Biochemist: The surface this minibinder covers is a mostly helical face of holo-[acyl-carrier-protein] synthase from Pseudomonadota, where aromatic side chains lie among arginines.

The target's sequence is: MIIGLGSDICNIRRVEKAYERFGGRFLARCFGAEERRELDAIGGDKARFTASLAKRFAAKEAFVKALGTGFAHGISWAEIEVVHLPGGRPAFRVSGQAEAVLRKIIPASRLWLSLSDDYPLAQAVVIIESC

The starting binder's is: SKEKIEKVIDMFIIRLYIEPGMEELADQLKKELKKNKKPVIDYIAKKYKFSSEDAEEISKKKVEIAKEFIDYLISKLSEENREKAKKVRKKYLN

Modelled complex:
Amino acid sequence: MIIGLGSDICNIRRVEKAYERFGGRFLARCFGAEERRELDAIGGDKARFTASLAKRFAAKEAFVKALGTGFAHGISWAEIEVVHLPGGRPAFRVSGQAEAVLRKIIPASRLWLSLSDDYPLAQAVVIIESC
Amino acid sequence: SKEKIEKVIDMFIIRLYIEPGMEELADQLKKELKKNKKPVIDYIAKKYKFSSEDAEEISKKKVEIAKEFIDYLISKLSEENREKAKKVRKKYLN
């Protein structure tokens, strides 16, 4: 059963501006350790890097929309990680307070994530399914 | 402890940058944040004594401290920008 659905469209140019203003703190505030490792692995391809930042940002917004709580209850952005499975498929890794809130609402769930970008737009769609 | 308060403030300004048409406002708030340093955050945080080890309760109090500091920063803006910032603050932080 689908319990929640969320989507978000994010402008890559505005995410790049936030990164320019905050630098490493933007990464530390918004992205978890595994996400930062994946971002570091992109290397010097700025277009790919900023698109990845924006897609991940959109994914976290879409997740909290699907959850129906927003970033209330002390949920950290870094606790909602976007990671890539073998073959490149994006998936969520949810930890800490974000995981606790999710389990309180839906004791057992499956998370679905799809990402797209077409400069300057990035999009994420999230489905929360009950197990 | 002060790291959680700084995270909430940083995320508010980051989200402003990502909002359409908010770049100048976000730049102004970031400037006011730098100008109005840790001592103000520390002073406000001292008012919210932490008497519990409940992580959820402590986290909620830190969010309230961050909201109070954000409202202080908003009060330093021009009247027009204050109204814009209040609308976004309500949207994101209630």
């Amino acid at each position: 059963m689908i319990i929640g659905l969320g989507s978000d469209i994010c402008n890559i140019r505005r995410v790049e501006k936030a990164y320019e203003r905050f630098g490493g703190r933007f990464l530390a505030r918004c992205f978890g350790a595994e996400e930062r490792r994946e971002l570091d692995a992109i290397g010097g391809d700025k277009a790919r890097f900023t698109a990845s930042l924006a897609k991940r940002f959109a994914a976290k917004e879409a997740f909290v929309k699907a959850l129906g709580t927003g970033f209330a209850h002390g949920i950290s952005w870094a606790e909602i990680e976007v990671v890539h499975l073998p073959g490149g498929r994006p998936a969520f890794r949810v930890s800490g307070q974000a995981e606790a809130v999710l389990r309180k609402i839906i004791p057992a769930s499956r998370l679905w994530l799809s990402l797209s970008d077409d400069y300057p737009l990035a999009q994420a769609v999230v489905i929360i399914e009950s197990c | 402890s002060k790291e959680k308060i700084e995270k909430v403030i940083d995320m508010f300004i980051i989200r402003l940058y990502i909002e359409p048409g908010m770049e100048e406002l976000a730049d102004q708030l970031k400037k006011e944040l730098k100008k109005n340093k840790k001592p103000v955050i520390d002073y406000i945080a001292k008012k919210y004594k932490f008497s519990s080890e409940d992580a959820e309760e402590i986290s909620k109090k830190k969010v309230e401290i961050a909201k109070e500091f954000i409202d202080y920063l908003i009060s330093k803006l021009s009247e027009e920008n204050r109204e814009k910032a209040k609308k976004v603050r309500k949207k994101y932080l209630n």

Structural biologist: The binder's first helix makes most of the contacts, with others from the following loop and second helix. All structures and binding outcomes here are computed, with no experimental support. Each mutant is compared with the working design, the best so far.

Biochemist: Take Y17F/E19D. Binder Y17 lies against target K17, A18, R21 and F22, while loop residue E19 grazes target R14. If adopted, would the pair be worth keeping?

Structural biologist: No, predicted binding declines. Both new residues keep the old contacts, but binder I18 loses its backbone hydrogen bond with target R14. The blame can't be divided between the replacements.

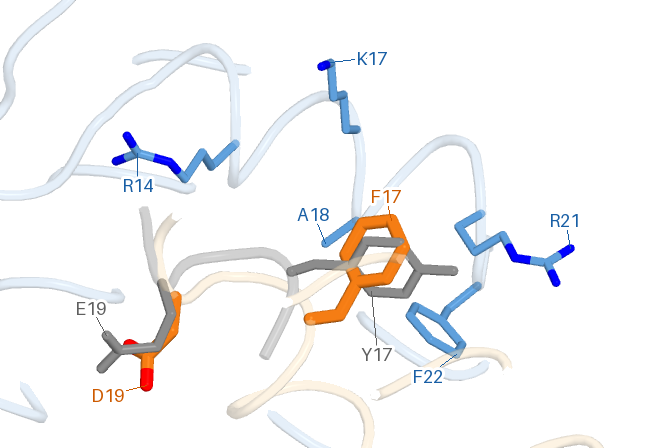
Y17F/E19D with target R14, K17, A18, R21 and F22; old side chains are gray, new ones orange and target residues blue. Throughout, dashed lines are the polar contacts of just the one model drawn; some don't hold up in repeat predictions, and the text doesn't count them.

Biochemist: Binder R15, in the first helix, forms a salt bridge with target E61 and rests on W77. True or false: with R15V, the design no longer binds as well.

Structural biologist: True, it is predicted to bind less well. Valine only brushes target F57 and W77, and the salt bridge goes. Binder Y92 hydrogen-bonds to E61 instead, apparently an inadequate substitute.

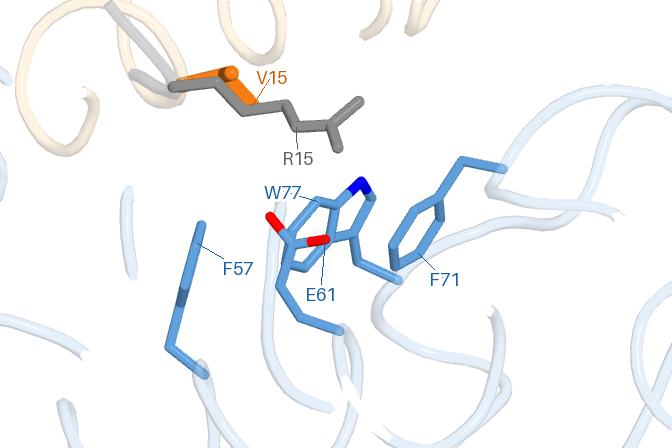
R15V with target F57, E61, F71 and W77.

Biochemist: Characterise K4F/I14W. Binder K4 has no lasting contact, while I14 sits among target F22, F26, R29 and C30.

Structural biologist: Strongly unfavourable in the prediction, which yields no reliable bound arrangement. Tryptophan may be too bulky for that hollow, though K4F could also contribute.

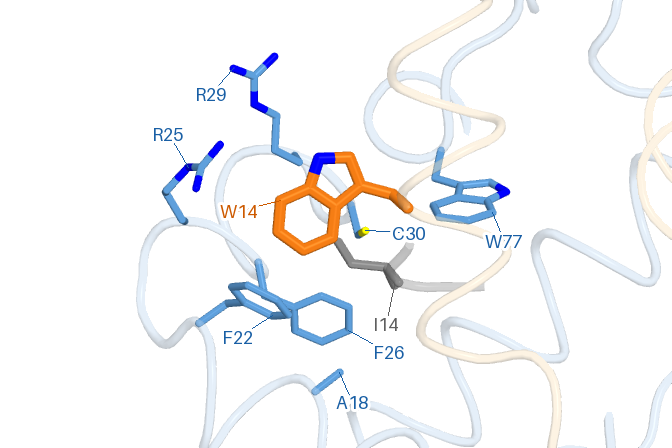
I14W with target A18, F22, R25, F26, R29, C30 and W77.

Biochemist: Any benefit from R15I, replacing the arginine that reaches target E61 and W77?

Structural biologist: None, it's a predicted liability. Isoleucine holds on to W77 but offers no salt bridge, and binder E19 ends up near the like-charged E61. As with valine, a hydrophobic side chain seems unable to replace arginine's reach and charge.

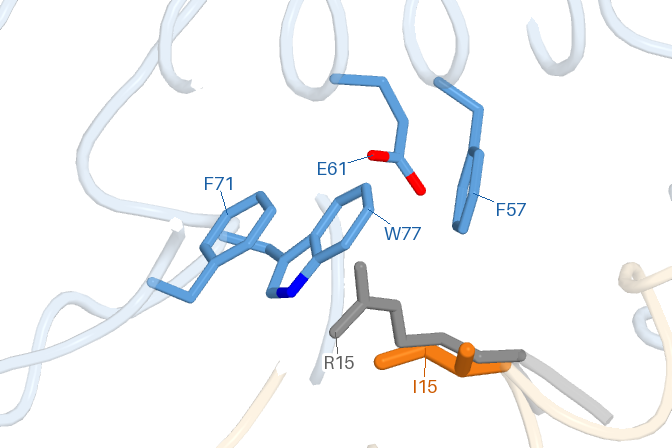
R15I with target F57, E61, F71 and W77.

Biochemist: Binder D10, in the first helix, forms salt bridges with target R25 and R29 and touches F22. D10N: keep or toss?

Structural biologist: Toss; modelled binding worsens greatly. Asparagine retains only the F22 contact. It is nearly the size of aspartate, so the missing negative charge is the likely cause.

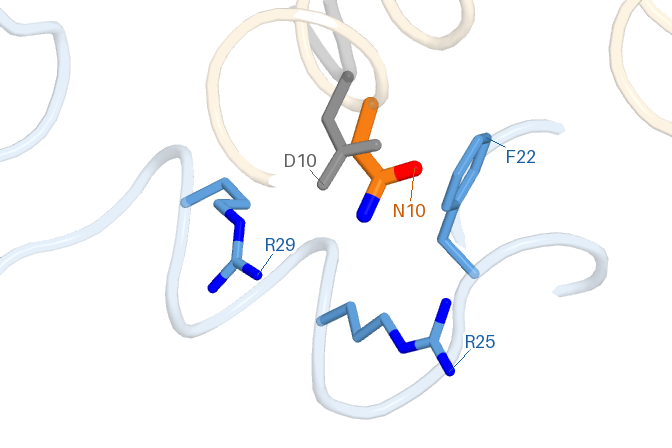
D10N with target F22, R25 and R29.

Biochemist: Would E3D/I14L be worth adopting? Binder E3 skims target R29, and I14 contacts F22, F26, R29 and C30.

Structural biologist: Not especially; predicted binding barely changes, so the working design stands. D3 makes a salt bridge with R29, while L14 trades R29 for target A18 and keeps the rest. Leucine seems to fit, though the replacements could be offsetting each other.

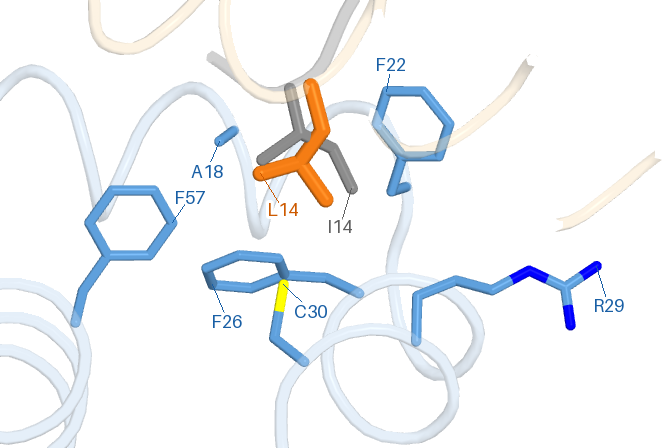
I14L with target A18, F22, F26, R29, C30 and F57.

Biochemist: Binder E6, in the first helix, only grazes target R29. True or false: E6M weakens binding.

Structural biologist: False; it is expected to bind about as well, and E6 stays. Methionine grazes R29 too, suggesting that this peripheral position contributes little here.

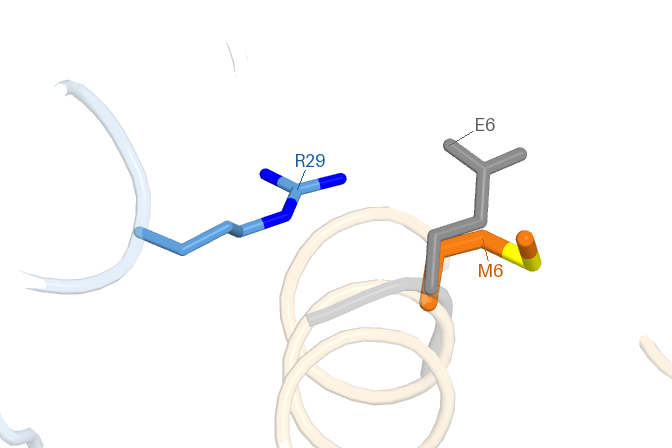
E6M with target R29.

Biochemist: Characterise D10Y, replacing the aspartate next to target F22, R25 and R29.

Structural biologist: Very unfavourable: the prediction no longer places the binder with any confidence. Tyrosine removes the charge, as asparagine does, and probably crowds the site as well.

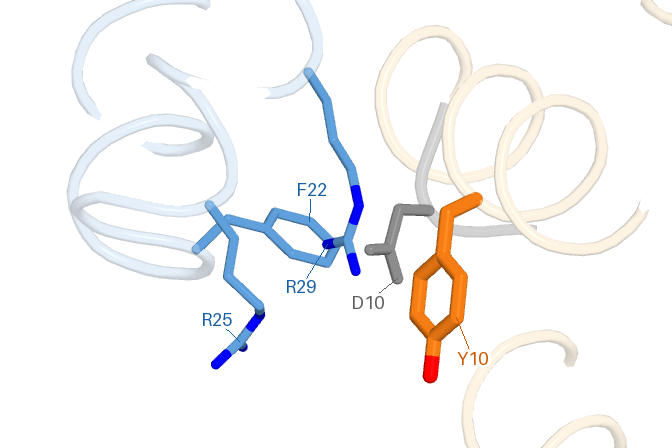
D10Y with target F22, R25 and R29.

Biochemist: Binder K7, in the first helix, lies along target R29. Any benefit from K7E?

Structural biologist: Yes, a predicted benefit, and this becomes the working design. E7 stays against R29 and adds a hydrogen bond to target S76. Binder K4 now meets target G74 and also hydrogen-bonds to S76. Removing a positive charge beside an arginine probably helps, as may the new hold on the target's loop.

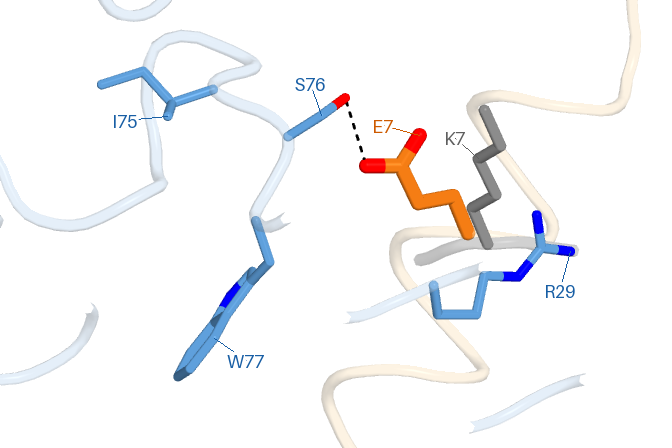
K7E with target R29, I75, S76 and W77.

Biochemist: Further along that helix, binder M11 nestles against target R29, C30 and W77. M11E: keep or toss?

Structural biologist: Toss; computed binding falls sharply. Glutamate keeps only W77, and binder K4 loses its hold on target G74 and S76. This partly enclosed, largely nonpolar spot probably makes a charge costly, even with R29 nearby.

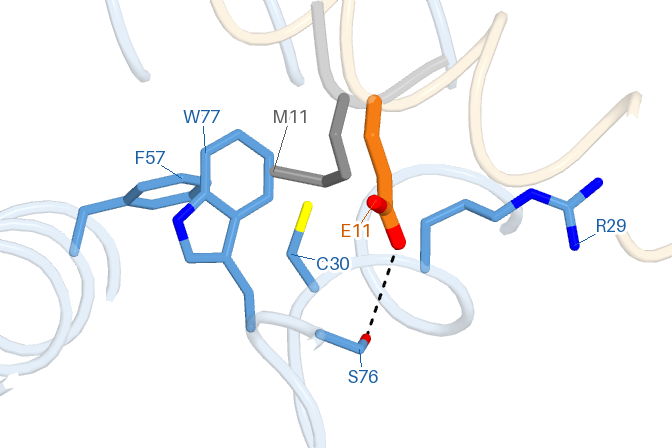
M11E with target R29, C30, F57, S76 and W77.

Biochemist: D10 still touches target F22 and pairs with R25 and R29. Would D10M be worth keeping?

Structural biologist: No, predicted binding declines steeply. Methionine lies against F22 and R25 without salt bridges, and binder E3 loses its own bridge to R29. Amide, aromatic and flexible hydrophobic replacements all fare badly, which points to charge as the common requirement.

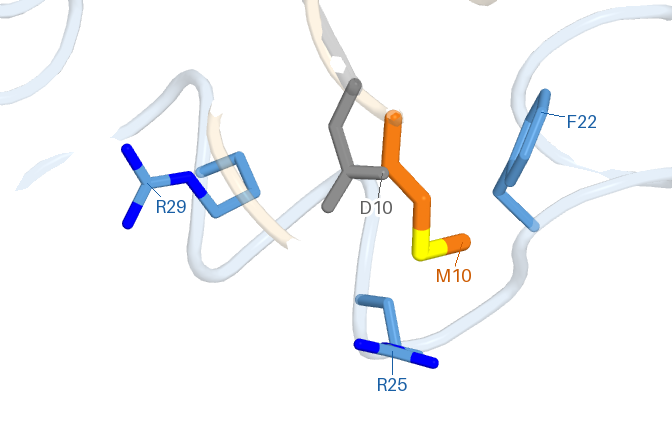
D10M with target F22, R25 and R29.

Biochemist: Binder E56, in the fourth helix, has a glancing contact with target Q97. True or false: E56W leaves binding weaker.

Structural biologist: True, according to the prediction. Tryptophan reaches target H73 and V101, but binder K4 no longer rests against G74. The added bulk may disturb the fit beside that loop, so new contacts need not mean a gain.

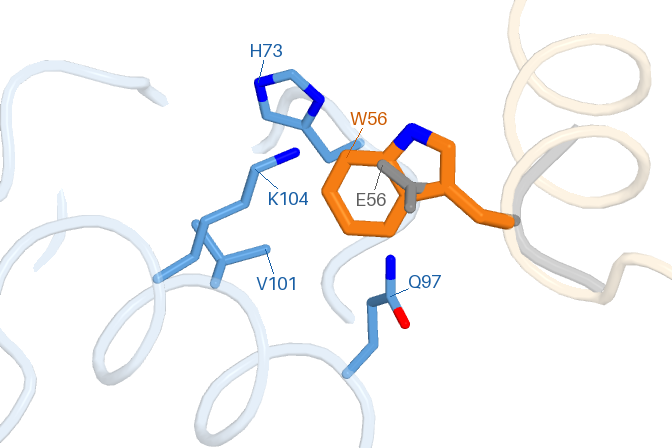
E56W with target H73, Q97, V101 and K104.

Biochemist: Characterise E19D/G21D, both in the loop after the binder's first helix. E19 brushes target R14, and G21 has no consistent partner.

Structural biologist: Favourable: predicted binding improves, and both join K7E in the working design. D19 still just brushes R14, and D21 finds no partner. Binder R15 gains target F57, while D10 and I14 lose some packing. The contacts don't explain the gain; loop shape or extra negative charge near a basic surface might. Neither replacement can take the credit alone.

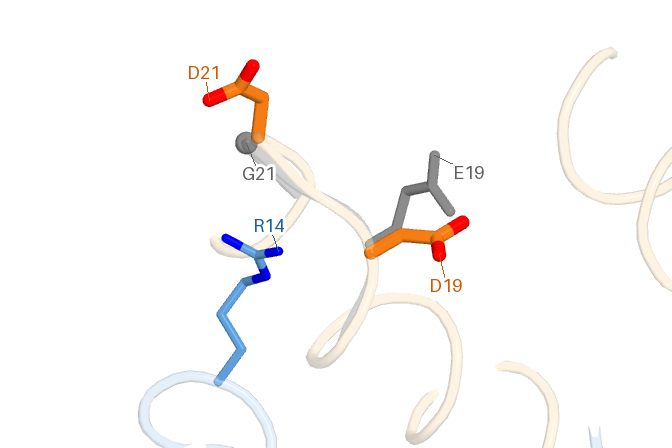
E19D/G21D with target R14.

Biochemist: Binder L25, in the second helix, and R89, in the fifth, make no regular contact with the target. Any benefit from L25F/R89A?

Structural biologist: None, it's a large predicted liability. Neither new residue engages the target. Contacts shift elsewhere, with binder E56 losing a salt bridge to target K104 and R15 leaving F57. The effect is presumably indirect, through the binder's own structure.

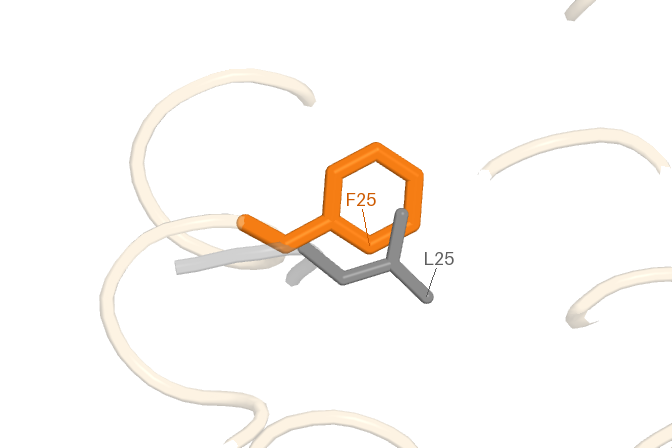
L25F, with no target residue close enough to draw.

Biochemist: Binder Q28, also in the second helix, is likewise clear of the target. L25F/Q28S: keep or toss?

Structural biologist: Toss; expected binding worsens. Both positions remain out of contact, yet binder R15 again leaves target F57, and E6 loses a salt bridge with target R29. This pair alone can't show which replacement is responsible.

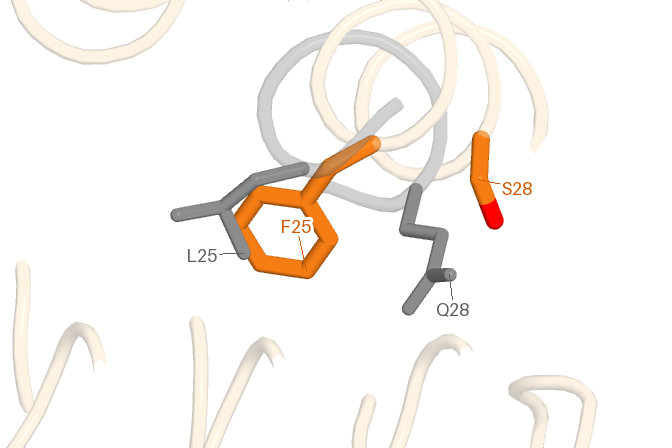
L25F/Q28S, with no target residue close enough to draw.

Biochemist: And L25F by itself, at that same position away from the target: worth adopting?

Structural biologist: No, modelled binding declines. F25 makes no target contact, and binder R15 once more loses F57. The larger ring may nudge the binder's helices out of position. L25F could therefore account for the decline with Q28S, while the steeper drop with R89A suggests that replacement adds harm.

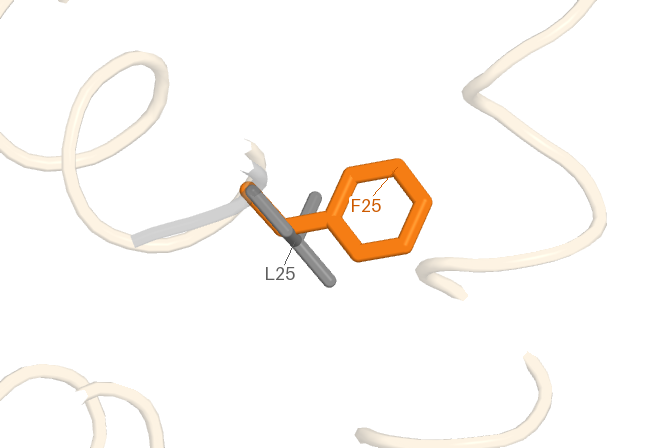
L25F alone, with no target residue close enough to draw.

Biochemist: Binder I18, ending the first helix, contacts target V15, A18 and F57 and makes a backbone hydrogen bond with R14. S59, in the fourth helix, grazes target G74. True or false: I18Q/S59M reduces binding.

Structural biologist: True, it is predicted to bind less well. Q18 touches target R14, V15 and F57 and hydrogen-bonds to the V15 backbone, but loses A18. M59 settles against G74, while binder K4 loses its hydrogen bond to target S76. A polar group in a hydrophobic spot or crowding at the loop could be responsible.

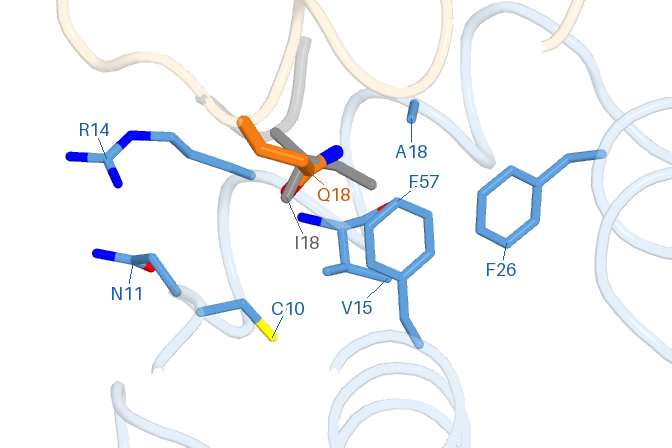
I18Q with target C10, N11, R14, V15, A18, F26 and F57.

Biochemist: Which design comes out best overall?

Structural biologist: The one carrying K7E/E19D/G21D. It is predicted to bind far better than the start, with a confidently modelled interface.

Its sequence is: SKEKIEEVIDMFIIRLYIDPDMEELADQLKKELKKNKKPVIDYIAKKYKFSSEDAEEISKKKVEIAKEFIDYLISKLSEENREKAKKVRKKYLN

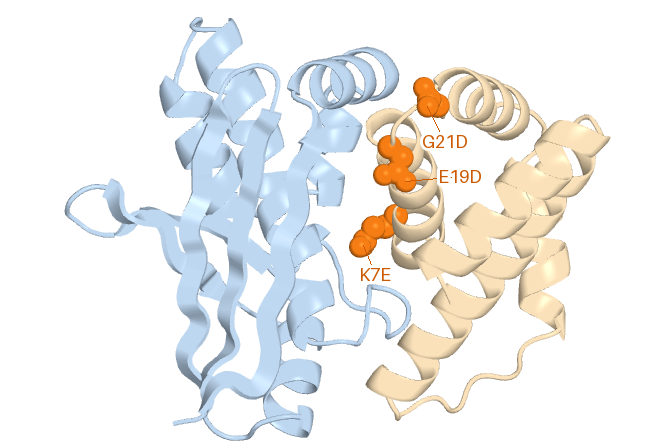
The final complex, with the target pale blue, the binder pale orange and side chains that differ from the start as orange spheres.

Biochemist: So what does this target want from a binder?

Structural biologist: The predictions favour a helix with a hydrophobic stripe flanked by well-placed charges. Binder M11, I14 and I18 cover the nonpolar surface that includes target F22, F26, C30, F57 and W77, and leucine appears tolerated at 14. Binder Y17 lies against target K17, A18, R21 and F22, with E23 and D27 supplying salt bridges alongside.

Among the charges, the predictions most clearly favour aspartate at binder position 10, facing target R25 and R29. They also prefer arginine at 15 for target E61, glutamate at 7 beside target R29 and S76, and the aspartate pair at 19 and 21.

They argue against neutralising 10, putting an acid at 11, giving 15 a short hydrophobic side chain, or placing large aromatics at 25 or 56. Great bulk at 14, a polar residue at 18 and loss of R89 also look risky, though each appears only alongside another replacement.